User: The target is a bacterial winged helix-turn-helix transcriptional regulator.

Target sequence: MNKFDILGNYNTQIEDSIETCIKNVGFSYNEFALFYTLYFSDDGKCTQKQVSDEWFLPKQTVFNICKEYREKGWIELAQSSKDKRERIVCLTSLGKTQVEPAMVKFIKINESAFSKFGEKKSARLFALLDEFSDIYKKQVDNMSPQ

Starting binder: SRAAVERLLAEARKRVQRLALMAVQFTRYAKKQGANKDVDEETKERLRESAEAFRRRVRELAERVEELARRLLRELE

Folding the sequences together gives this model.
């Protein structure tokens, strides 16, 4: 198994664990995209375009999720006074109450993992990845074109 | 077959979604480091550029997956 296969295996294991975490907090991936964006915004607001752009989701997918959760009373939709084609999404008090336990749990697991790993080990890991990424990029950039 | 193509497209889309989550988290990390007084300006710039480059690569992959989906499903009709 070459070294890039080893890297790929660890990346896949981490991705699988993240997916399991999202499932365990009770949201689909598309729901998580919406509520993560809203919860970590400064004022509990975002646009449908922001969710679509940041999470690479079709606009119709974002529209459908917003319609569902507006009907449940978790979000409100408003039109931007500056751009009437832009839909502003806002968490309601009910929505925040419903969403917050999941977002807090997700963040705590991520932070706990790095806390248990340690600040020094995390810094070393990121520094080593940064160094290797630079070395590999230079090797690729120095290839002779065919 | 149509069923096999649809399954492969669903798996590709799921992969894009996992990469999108990583890009969002990396962007958030880069922003936190940009506000960190203990991080030098060169490191802040490198992190910002890396997060932007990663987002760009994920966007390109997402677009290619959807283009392929349109072509394959049209050809099966």
């Amino acid at each position: 198994m070459n070294k890039f296969d080893i890297l790929g295996n660890y990346n896949t294991q981490i991705e699988d664990s993240i997916e399991t975490c999202i499932k365990n907090v009770g949201f689909s991936y598309n729901e998580f995209a919406l509520f993560y964006t809203l919860y970590f915004s400064d004022d509990g607001k975002c646009t449908q375009k922001q969710v679509s752009d940041e999470w690479f989701l079709p606009k119709q997918t974002v529209f459908n999720i917003c319609k569902e959760y507006r009907e449940k009373g978790w979000i409100e939709l408003a039109q931007s006074s500056k751009d009437k084609r832009e839909r502003i999404v806002c968490l309601t008090s009910l929505g925040k109450t419903q969403v917050e336990p999941a977002m807090v749990k997700f963040i705590k697991i991520n932070e706990s993992a790095f806390s248990k790993f340690g600040e020094k080990k995390s810094a070393r890991l990121f520094a080593l990845l940064d160094e290797f990424s630079d070395i590999y990029k230079k090797q690729v950039d120095n290839m002779s074109p065919q | 077959s149509r069923a096999a193509v649809e399954r492969l497209l669903a798996e590709a889309r799921k992969r894009v979604q996992r990469l999108a989550l990583m890009a969002v988290q990396f962007t958030r990390y880069a922003k936190k480091q940009g506000a960190n007084k203990d991080v030098d300006e060169e490191t802040k710039e490198r992190l910002r550029e890396s997060a932007e480059a990663f987002r760009r690569r994920v966007r390109e992959l997402a677009e290619r997956v959807e283009e392929l989906a349109r072509r394959l499903l049209r050809e099966l009709e």

All structures and effects on binding here are computed predictions, not measurements.

The first round changes the binder with Q17R and R28H. Is predicted binding up, down or flat?

Reply: Up, so this becomes the baseline. Both sit in the binder's first helix. R17 keeps glutamine's packing and backbone hydrogen bond with target Y29, while H28 touches target Y36 as well as F40. Neither change can be credited alone.

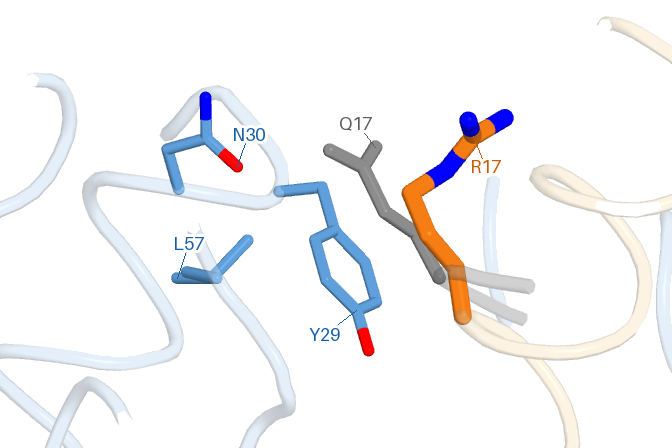
Q17R near target Y29, N30 and L57, with the old side chain gray, the new one orange and target residues blue. Each close-up shows one of several predicted models, with close polar atoms joined by dashes; the description keeps to bonds found in a majority of the models.

User: How would you characterise the modelled effect of L21F?

Reply: Impaired binding. L21 rests against target F32 and W55. Phenylalanine also reaches target I18, I22 and F106, but the binder shifts position, suggesting that the ring is too bulky for this hydrophobic site.

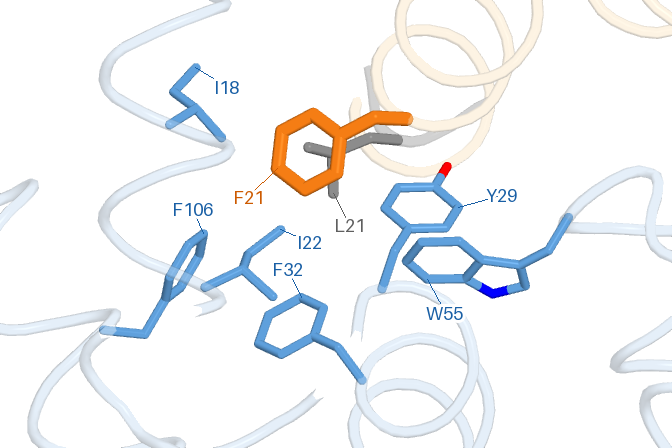
L21F among target I18, I22, F32, W55 and F106.

User: Is R18H with A20M expected to keep, gain or lose binding?

Reply: Likely to keep it, and the baseline stands. H18 trades salt bridges to target E15, D16 and E19 for hydrogen bonds to E15 and E19, while binder K14 picks up D16. M20 lies against target W55 and F56 as alanine does, though binder V58 and R59 lose touch with F56.

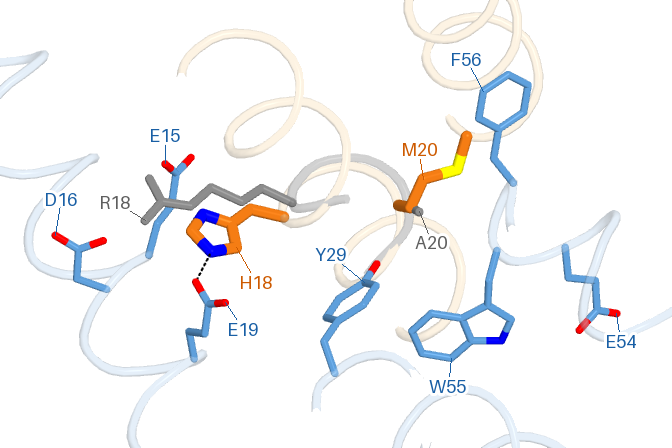
R18H and A20M with target E15, D16, E19, W55 and F56.

User: Do the predictions favour R17Y with V24M?

Reply: No, they are strongly unfavourable, and the binder cannot be placed reliably. In the baseline, R17 meets target Y29, and V24 nestles against target Y36, E54 and W55. Methionine may crowd that spot, but either change could be responsible.

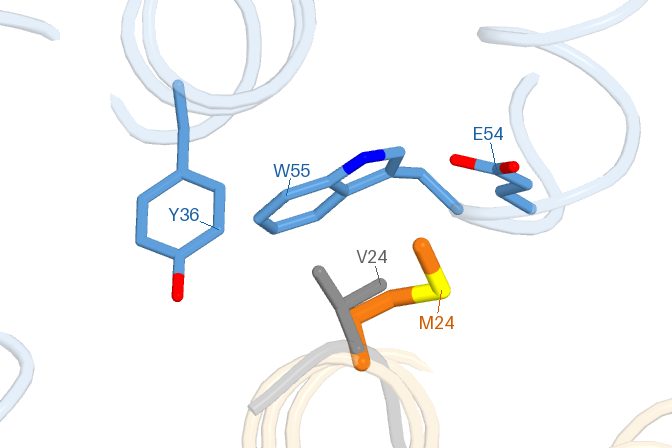
V24M overlaid on the baseline pose beside target Y36, E54 and W55.

User: Is R17V with V24F a stronger or weaker predicted binder than the baseline?

Reply: Much weaker, again without a dependable pose. Valine may be too short to lie along target Y29, or phenylalanine too large for the space by target Y36 and W55.

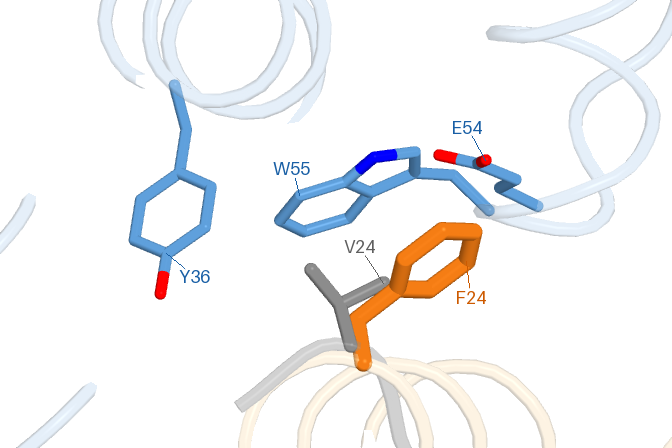
V24F overlaid on the baseline pose beside target Y36, E54 and W55.

User: With R17M and A20L, is predicted binding up, down or flat?

Reply: Far down, with no trustworthy pose. Branched leucine might fit against target W55 and F56 less easily than alanine or flexible methionine. However, this round and the previous two all replace R17, so its loss may be a shared cause.

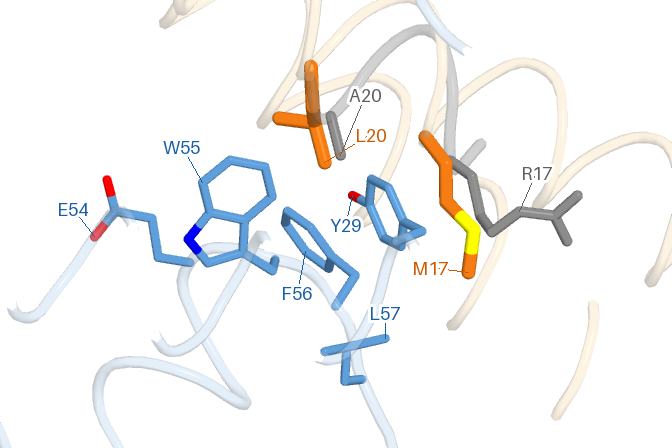
A20L and R17M near target Y29, W55 and F56.

User: What is the computed effect of H28R with L68R?

Reply: Impaired binding. R28 touches target Y36 and F40 just as histidine does, and position 68, in the second helix, makes no lasting target contact either way. The contacts don't explain the drop, though replacing leucine with a charged residue might disturb the binder's own packing.

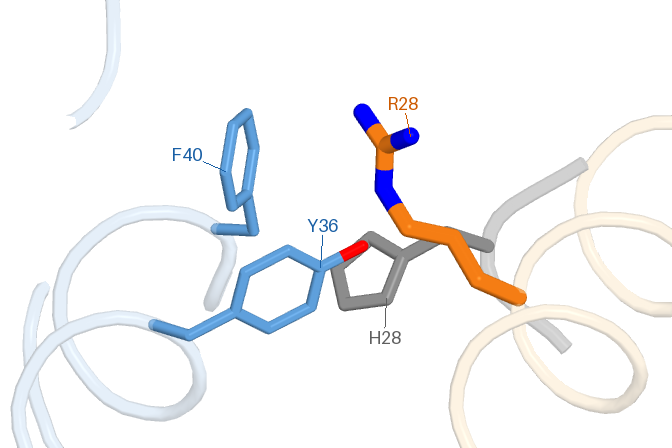
H28R beside target Y36 and F40.

User: Should L9I with H28R keep, gain or lose binding?

Reply: It is predicted to keep it, and the baseline stays. Neither residue at first-helix position 9 engages the target. R28 holds target F40 but not Y36, and binder R18 loses its salt bridge to target E15, at no evident cost. This points toward L68R as the previous round's problem.

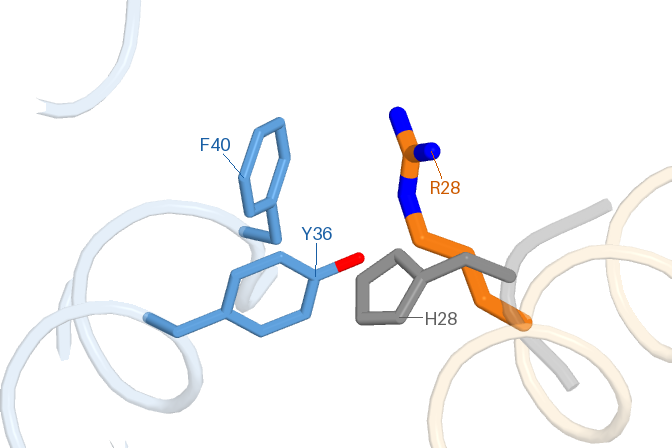
H28R with target Y36 and F40.

User: Is Q25M with A35K a favourable change in the predictions?

Reply: Yes, and both carry forward. In the first helix, Q25 only grazes target Y36, F106 and N110, whereas M25 packs against F106, plausibly because a nonpolar chain suits that ring. K35 brushes the acidic target D42, which alanine does not reach. Either could contribute.

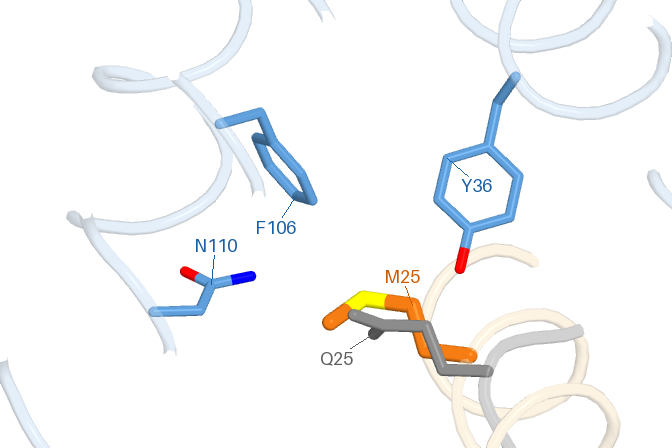
Q25M near target Y36, F106 and N110.

User: Is R18N with K32N expected to bind more strongly or more weakly than this baseline?

Reply: More weakly. N18 still touches target E15 but gives up all of arginine's salt bridges, and N32 loses lysine's faint contact with target E111. Binder K14, R17 and K35 form bridges to target D16, E19 and D42 respectively, yet removing two positive charges near acidic residues may outweigh that.

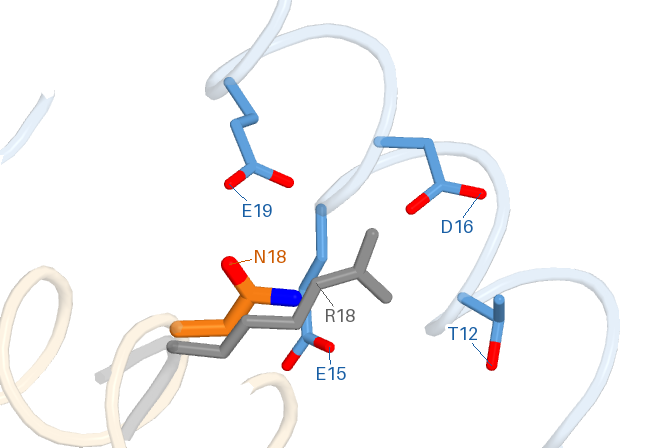
R18N facing target E15, D16 and E19.

User: For R18L alone, is predicted binding up, down or flat?

Reply: Flat, so R18 stays. Leucine keeps the packing against target E15, and binder K14 takes over the salt bridges to target D16 and E19. Arginine thus seems replaceable, and lost charge at 18 cannot by itself explain the previous round.

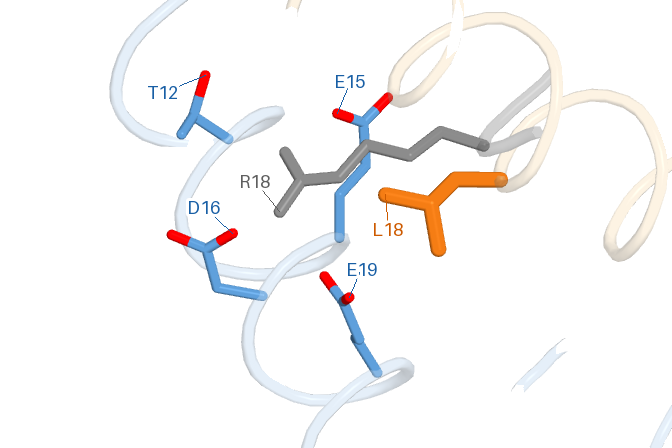
R18L facing target E15, D16 and E19.

User: How would you describe the modelled outcome of L21E with H28R?

Reply: Severely impaired binding, with no reliable pose. L21 sits among target I22, F32 and W55, where burying a carboxylate should be costly. Since R28, by target F40, is tolerated in other designs, L21E is the likelier cause.

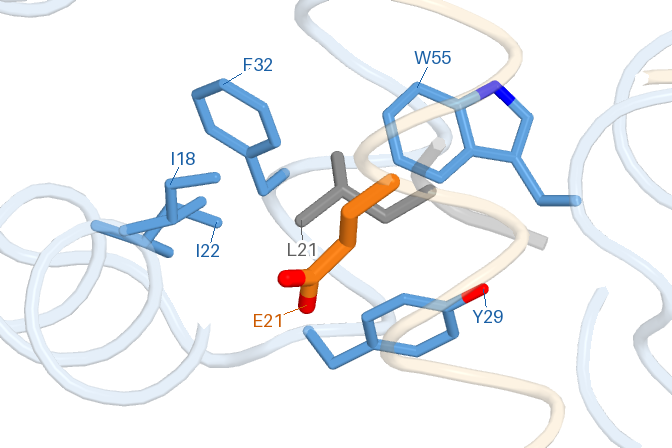
L21E among target I22, F32 and W55.

User: Is M22Q with M25I predicted to keep, gain or lose binding?

Reply: Likely to lose it. In the first helix, Q22 swaps methionine's light touch on target I18 for a hydrogen bond to target E15, and I25 still meets target F106. The contacts offer no clear reason, though flexible methionines may fit these nonpolar surfaces better.

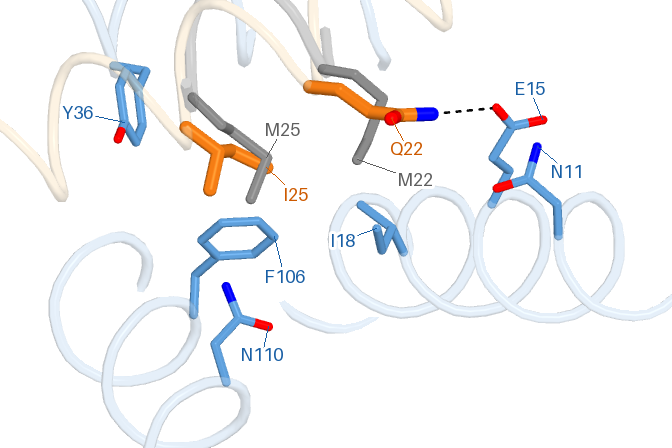
M25I and M22Q near target E15, I18 and F106.

User: Is R18A with L21D predicted to be favourable?

Reply: No, it is strongly unfavourable, and the binder's placement becomes uncertain. Alanine cannot bridge to target E15, D16 or E19, but R18L suggests that is survivable. Aspartate, like glutamate, would bring charge against target I22, F32 and W55, making L21D the main suspect.

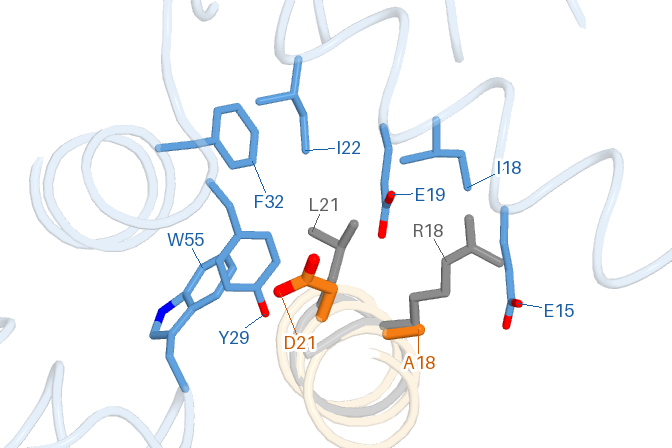
L21D and R18A overlaid on the baseline pose near target E15, E19, I22, F32 and W55.

User: Does H28R with R59K make a stronger or weaker modelled binder?

Reply: Stronger, and it becomes the baseline. R28 touches target Y36 and F40, where H28 in the preceding baseline reaches only F40. In the second helix, K59 lies against target F56 as arginine does. These small differences leave the source of the gain unclear.

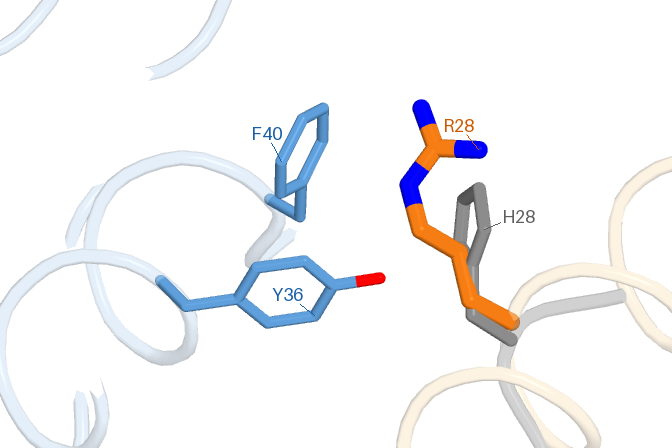
H28R against target Y36 and F40.

User: With R28H alone, is predicted binding up, down or flat?

Reply: Flat, so R28 remains. Both side chains rest against target Y36 and F40, and binder M25 adds a contact with Y36. The two residues look interchangeable, which suggests that R59K drives the previous gain, and perhaps Q17R the first.

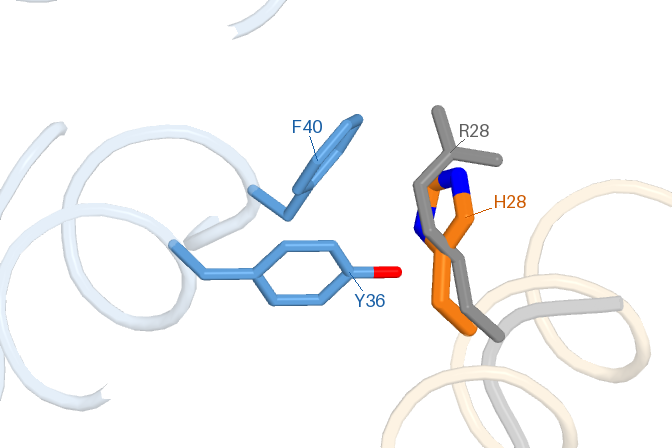
R28H against target Y36 and F40.

User: What is the computed effect of R55F?

Reply: Improved binding, and the change is kept. In the second helix, R55 only skims target D53, E54 and F56, whereas F55 packs against E54 and F56. Despite the nearby acids, an aromatic ring seems more useful than a charge, probably because it covers more of target F56.

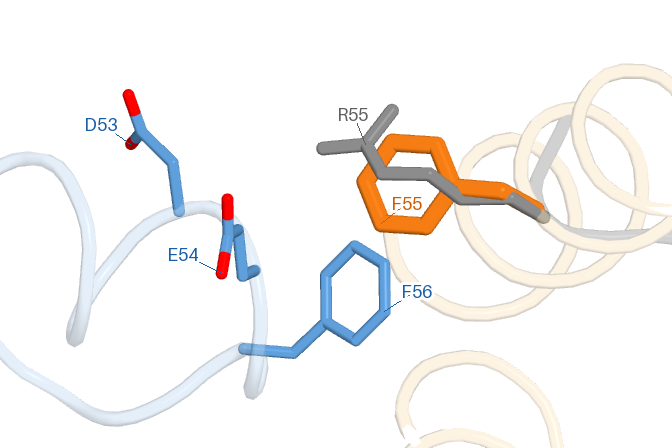
R55F near target D53, E54 and F56.

User: Which design is best overall, and what does this target want from a binder?

Reply: The best carries Q17R, Q25M, A35K, R55F and R59K, with position 28 back at arginine. It has a confidently modelled interface and is predicted to bind far better than the start.

Final binder: SRAAVERLLAEARKRVRRLALMAVMFTRYAKKQGKNKDVDEETKERLRESAEAFFRRVKELAERVEELARRLLRELE

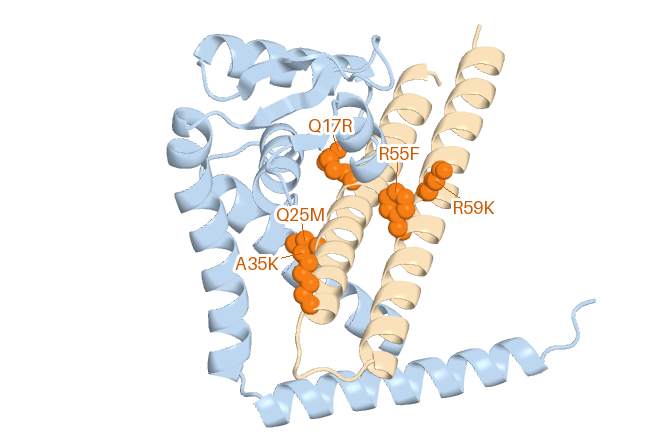
The final complex, with the target pale blue, the binder pale orange and side chains that differ from the start as orange spheres.

The predictions favour a first helix that fits closely against the target's aromatic residues. Binder position 21 wants a medium-sized hydrophobic side chain, leucine, against target I22, F32 and W55. They also favour R17 along target Y29, compact A20 and V24 around target W55, and M22 and M25 against target I18 and F106, although these preferences rest on paired changes. Arginine or histidine serves at 28, against target Y36 and F40.

Target F56 is a second focus, surrounded by binder V16, A20, F55, V58, K59 and A62. The aromatic ring at binder position 55 is the one gain shown by a single change.

Positive residues suit the acidic patches, with binder R15 pairing with target E15, R18 with E15, D16 and E19, and K35 with D42. There is latitude here, since leucine does about as well at 18.

The predictions argue against an acid or phenylalanine at 21 and, less certainly, against replacing R17 with nonpolar or aromatic residues, enlarging V24, or putting a charge at 68. They reward fit over added contacts: F21 touches more of the target than L21 and still fares worse.